Substitutions in a minibinder against bacterial glutathione reductase

A tryptophan on a strand marks this site on bacterial glutathione reductase, with aspartates, a glutamate and an arginine in the loops nearby.

Target sequence: MTDTYEQLKNLFEDEQTIDDLWDSGDIVWIDWREDDEDIISYFNDLLEERVEVQTIDNAKPYGPDIVLSKAGKQFQIPYGQEKDRDTTIKYFNDFVKEEYGVRWFVESLGDDTLGFIVLPAAEWQKLEDDFGEQTVRYYFAPIDLETKMFDLDVSEVSSLIELRAATKEVK

Starting 85-residue minibinder: NEKLEFYKKKKEELEAALEKFMKDPDNDANTDAGEDLIKEIFSDKEDRQFYLRKKKKISNQPYSPFEKVFRAGLLGLEELIEKLQ

In silico complex, binder last:
Amino acid sequence: MTDTYEQLKNLFEDEQTIDDLWDSGDIVWIDWREDDEDIISYFNDLLEERVEVQTIDNAKPYGPDIVLSKAGKQFQIPYGQEKDRDTTIKYFNDFVKEEYGVRWFVESLGDDTLGFIVLPAAEWQKLEDDFGEQTVRYYFAPIDLETKMFDLDVSEVSSLIELRAATKEVK
Amino acid sequence: NEKLEFYKKKKEELEAALEKFMKDPDNDANTDAGEDLIKEIFSDKEDRQFYLRKKKKISNQPYSPFEKVFRAGLLGLEELIEKLQ
């Protein structure tokens, strides 16, 4: 089990340790202005076997296209008319999803810097088996291709904050 | 030591840049100067992550978005200087 797994296990055994998580090096912090290549590099450093990254110059104002490669599998990230921070994160996670999970640290909601946790997929599953799916996902939301994080508008952010407060009160 | 003197010098430069920004916050040259200093100071991935942790730590302070760039950098430099003394 990774050191990050043990930190999260400590959180679920005693929620008062959440400040230790905030102060740790276990969270990957991403600013909304972060370069997409840097985002991928941060996640890549946490993998046992790195994803190979090729950039393709496309003359677009928002930066190059990106191709991910690993073990004979190759995938070009489908950026739209503009790059956004969510697209890179979602598709990197989808590319590695059989081995790893990138999850959104939802406590970081509310400004232009969001936190993410990378674990082996089996370690996410073990946390959910031991502590309950709802408990783990309250703090560490799974990411799929429809997830909004940086793309949430003010109303959506407010609604999520209220939902999380209501959910915590039941516990 | 050489790294300590670098951080002290950059702290002075960032303080001067913050003062200039506060006097004229709508001037893109002033915000660019701050961001360029941050990139120079916290240049590798580990340093960048340390900087972003400091920026997140001050997220609840009543600073404007660009002011937070400067304030997070100064907080990070103060911590690094303290550790090296």

All structures and effects on binding here are computed, and none is measured. The binder starts with helix 3 lying across that tryptophan, target W29. Each mutant is made from the running best and compared with it. Residues belong to the binder unless marked as the target's.

All told, the Q49R mutant is predicted to bind far more weakly. Q49, in helix 3, rests against target W29 and hydrogen-bonds to its backbone. With arginine, the binder finds no reliable placement, perhaps because the longer side chain cannot reproduce that close fit. The starting design stays.

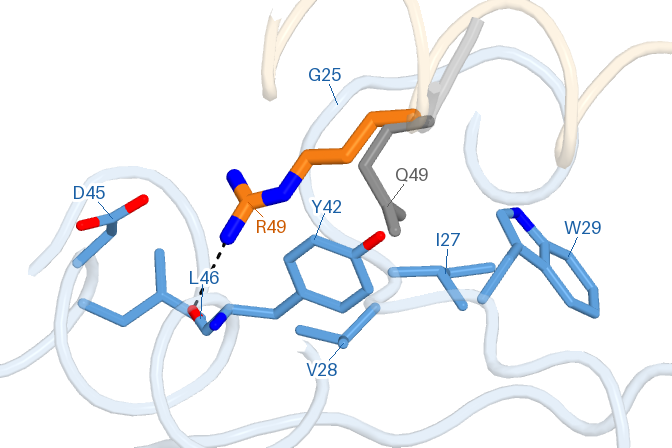
Q49R beside target W29 and Y42, with the old side chain gray, the new one orange and target residues blue. In every panel, a dashed line is a polar contact in that particular model; the text goes by what most predictions agree on, which may be fewer bonds.

The modelled grip of the K56R/F66L mutant neither tightens nor loosens. In helix 3, R56 keeps the lysine's packing around target W22 and W29 and its backbone hydrogen bonds to target S108 and T113. It loses the salt bridge to target D111, but K68 picks one up, which may compensate. Position 66, in helix 4, only grazes target R33 either way. Neither substitution is kept.

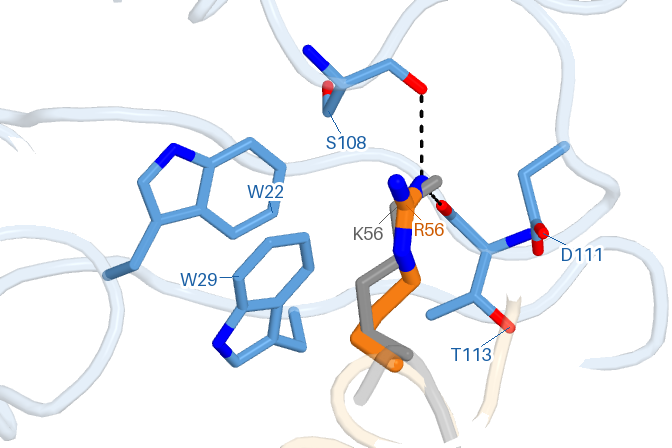
K56R among target W22, W29, S108, D111 and T113.

Honestly, the L52I/F66W mutant looks like a large step backward in the prediction. I52, in helix 3, still meets target W29, while W66 loses the light touch on target R33. Q49 gains packing against target Y42, and K57 pairs with target D23. These contacts do not explain the drop, and both substitutions are discarded.

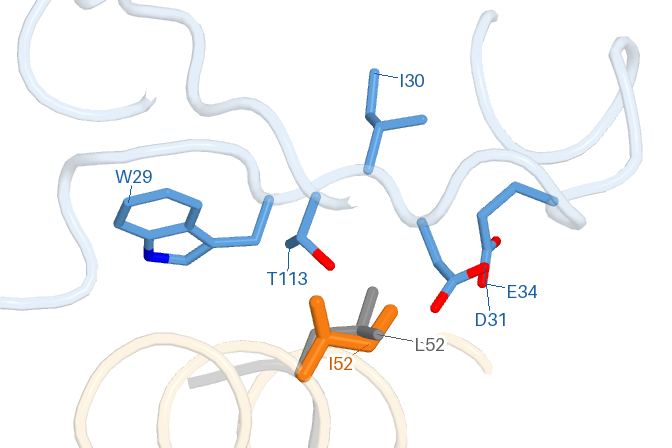
L52I near target W29, D31, E34 and T113.

With E12P, predicted binding holds. This helix 1 position makes no lasting target contact before or after, which may be why even a helix-straining proline has little effect. A salt bridge between K57 and target D23 appears without evident benefit, and the starting design remains the running best.

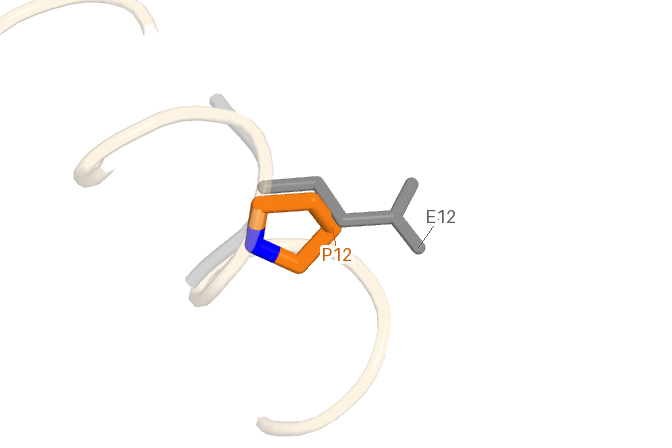
E12P, with no target residue near enough to draw.

As for L52S, the mutant is expected to bind much like the running best. Serine still touches target W29 and adds a hydrogen bond to target R33, and R48 reaches target D38 and Y42. However, K55 loses its salt bridge to target D31, so gains and losses may cancel. Leucine stays.

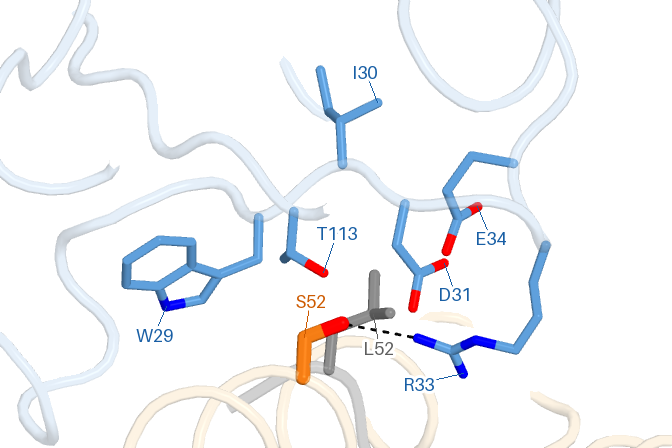
L52S near target W29, D31 and R33.

All told, the P65S mutant is predicted to bind more strongly. Proline at this helix 4 position has no steady contact, whereas serine hydrogen-bonds to target D112. K56 also gains a backbone hydrogen bond to target G110, and K68 replaces it as the salt-bridge partner of target D111. A small hydroxyl donor plausibly suits this acidic loop. P65S becomes part of the running best.

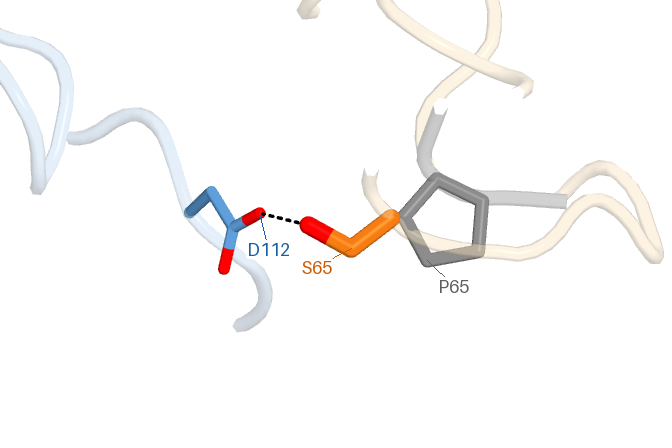
P65S beside target D112.

The modelled grip of the E35Y/L52K mutant loosens. In helix 2, Y35 lies against target R33, which E35 now only brushes. K52 retains the leucine's packing and pairs with target E34, while R48 shifts from that glutamate to target D38. K56 and S59 lose contacts with target G110 and D111, respectively. The lysine may simply compete with R48, though the tyrosine could also be responsible. Neither is kept.

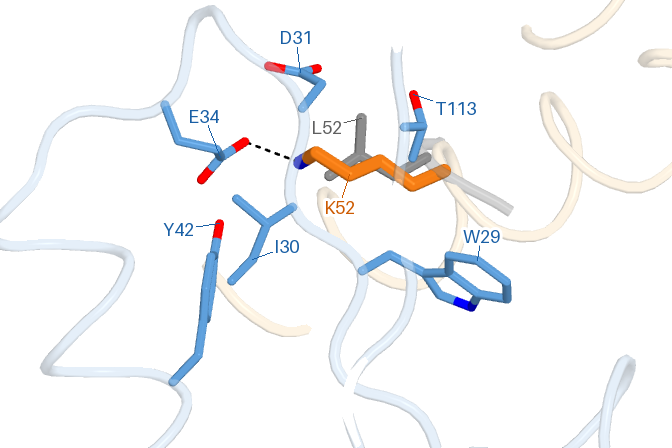
L52K near target W29, D31, E34 and T113.

The K45R/L52P mutant looks like a large step backward in computed binding. In the running best, K45 of helix 3 hydrogen-bonds to target S41, leans on target Y42 and pairs with target D45, while L52 covers target W29. The mutant cannot be placed with confidence. Proline probably disrupts the main binding helix, but K45R is not tested alone. Both are dropped.

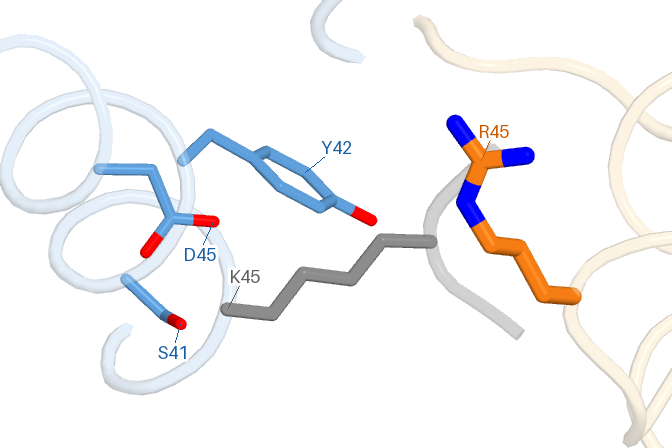
K45R near target S41, Y42 and D45, with the mutant laid onto the earlier design's pose.

With E35D/K56A, predicted binding improves. The shorter D35 turns a glancing contact with target R33 into a salt bridge. A56 still touches target W29 but gives up the lysine's backbone hydrogen bonds and much of its packing. S59, in the following loop, gains a hydrogen bond to target D111 as K68 loses its bridge there. Burying lysine may have cost more than its contacts repaid, or the aspartate may supply the gain. Both substitutions carry forward alongside P65S.

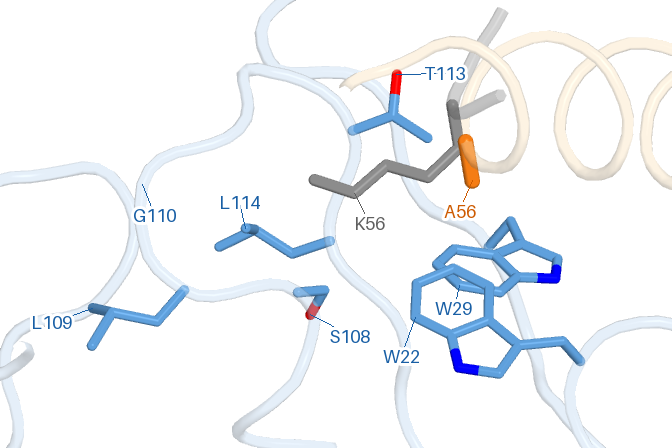
K56A among target W22, W29, S108, G110 and T113.

As for R48M/Q49D, the mutant is expected to bind far more loosely, and no dependable pose emerges. Methionine cannot keep the salt bridge from R48, in helix 3, to target E34. Aspartate replaces the amide that bonds to the backbone of target W29 and brings negative charge toward an acidic surface. Either change could be costly, and neither is kept.

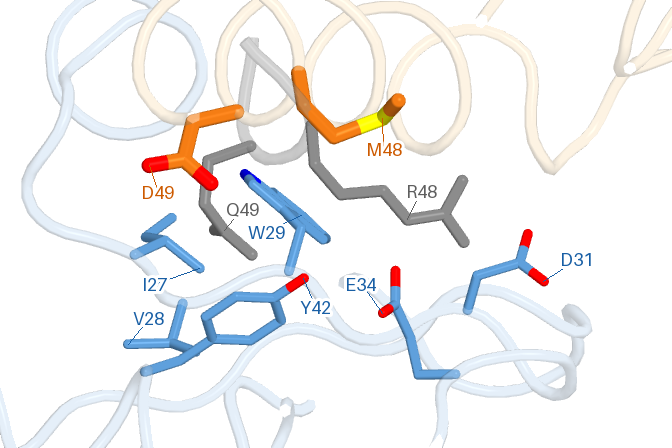
Q49D and R48M near target W29, D31, E34 and Y42.

All told, the K55Q mutant is predicted to bind more weakly. Glutamine preserves this helix 3 position's hydrogen bond to target T113 but loses the salt bridges to target D31 and D112. New contacts, from K68 to target D112 and S65 to target W32, do not make up the difference. The charge itself appears to matter, and K55 stays.

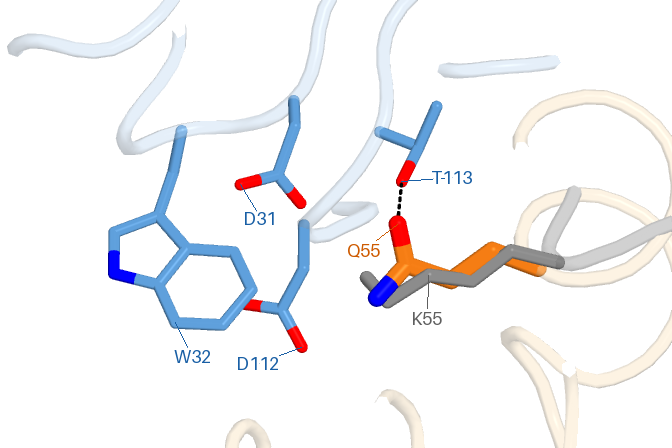
K55Q among target D31, W32, D112 and T113.

The modelled grip of the T31F/F66Y mutant tightens. Position 31, in helix 2, goes from no steady contact to a light touch on target W32, and the ring at 66 moves from target R33 onto that tryptophan. Y51 now hydrogen-bonds to target R33, and Q49 meets target Y42. Better coverage of this loop's aromatic and basic side chains may explain the gain, though neither substitution is isolated. Both join the running best.

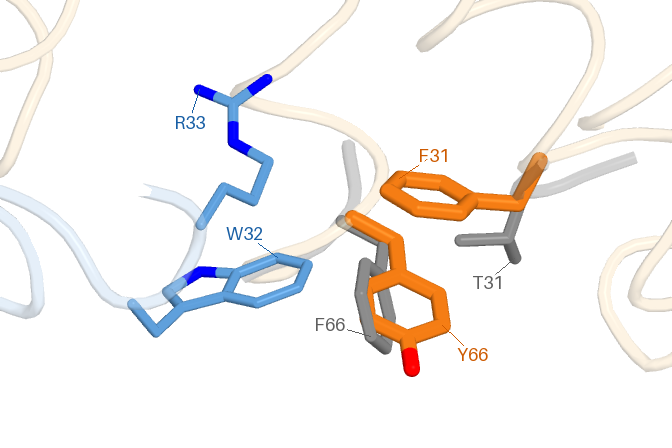
F66Y and T31F beside target W32 and R33.

Honestly, the R48K/Y51W mutant looks like a step backward in the prediction. K48 keeps the salt bridge to target E34 and adds one to target D38. In the same helix, W51 only skims target R33, where tyrosine both packed and hydrogen-bonded. Losing that hydroxyl is a plausible cause, although R48K may contribute. The running best is unchanged.

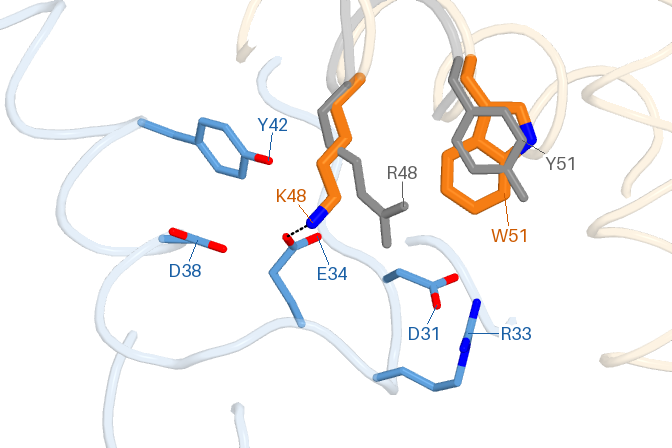
R48K and Y51W near target R33, E34 and D38.

With R53L/S59H, predicted binding holds. In helix 3, L53 gives up the arginine's contacts with target D23 and S24, keeps target W29 and adds target W22. H59 stays against target D111 without the serine's hydrogen bond, while K68 regains its salt bridge there. The exchanges seem to balance, and neither substitution is kept.

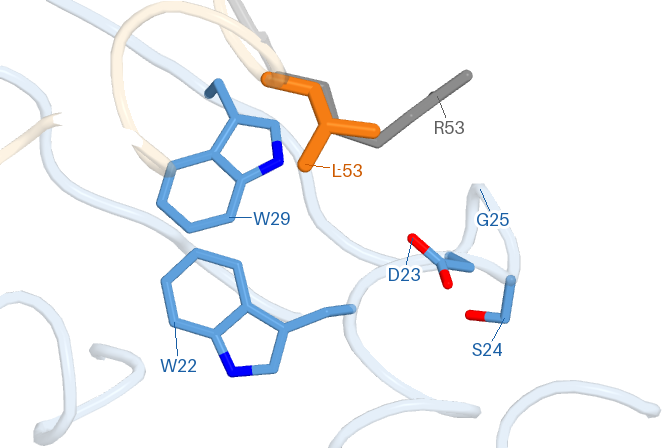
R53L near target W22, D23, S24 and W29.

As for D35R/Q49R, the mutant is expected to bind far more loosely, and its placement is uncertain. D35R puts a positive charge where an acid paired with target R33. Q49R again removes the glutamine that bonds to the backbone of target W29, and its earlier result suggests it could account for the drop alone. Both are discarded.

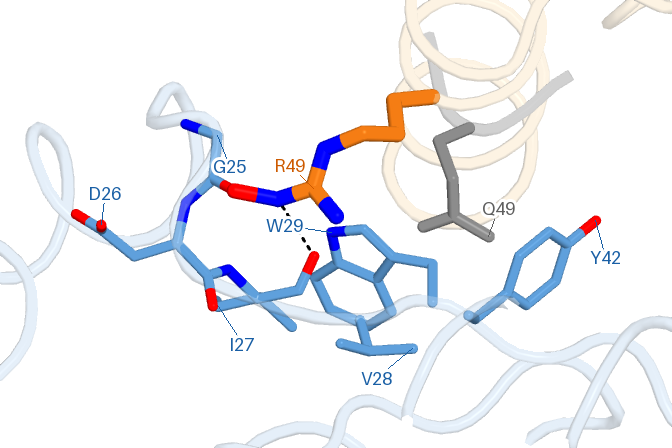
Q49R near target I27, V28, W29 and Y42.

The best design overall carries T31F, E35D, K56A, P65S and F66Y. It has a confidently modelled interface and is predicted to bind far better than the start.

Final sequence: NEKLEFYKKKKEELEAALEKFMKDPDNDANFDAGDDLIKEIFSDKEDRQFYLRKKAKISNQPYSSYEKVFRAGLLGLEELIEKLQ

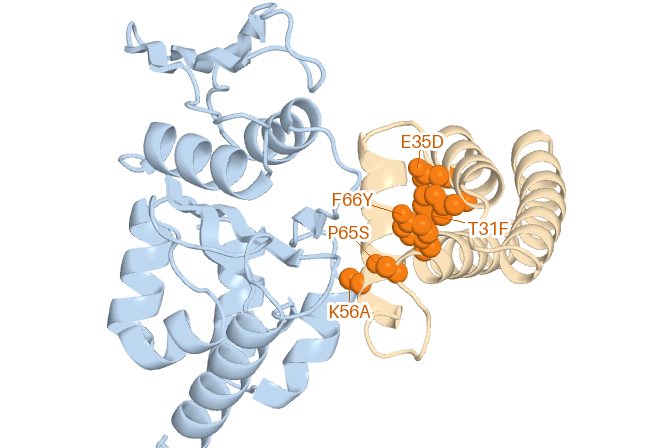
The final complex, with the target pale blue, the binder pale orange and side chains that differ from the start as orange spheres.

The predictions favor a binder that lays helix 3 across target W29 and meets the surrounding acids with well-placed positive charges. The clearest preferences are glutamine at 49 for the backbone of target W29, lysine at 55 for target D31 and D112, and serine at 65 for target D112. K45, R48 and K57 pair with target D45, E34 and D23, respectively. Over target W29, position 52 accepts leucine or serine, and alanine suffices at 56. On evidence from paired substitutions, target R33 is best met by aspartate at 35 and tyrosine at 51, and target W32 by tyrosine at 66 with phenylalanine nearby at 31.

The predictions argue against arginine at 49 and losing the charge at 55. Less directly, they also disfavor an acid at 49, proline within helix 3, a positive charge at 35 or 52, and tryptophan at 51.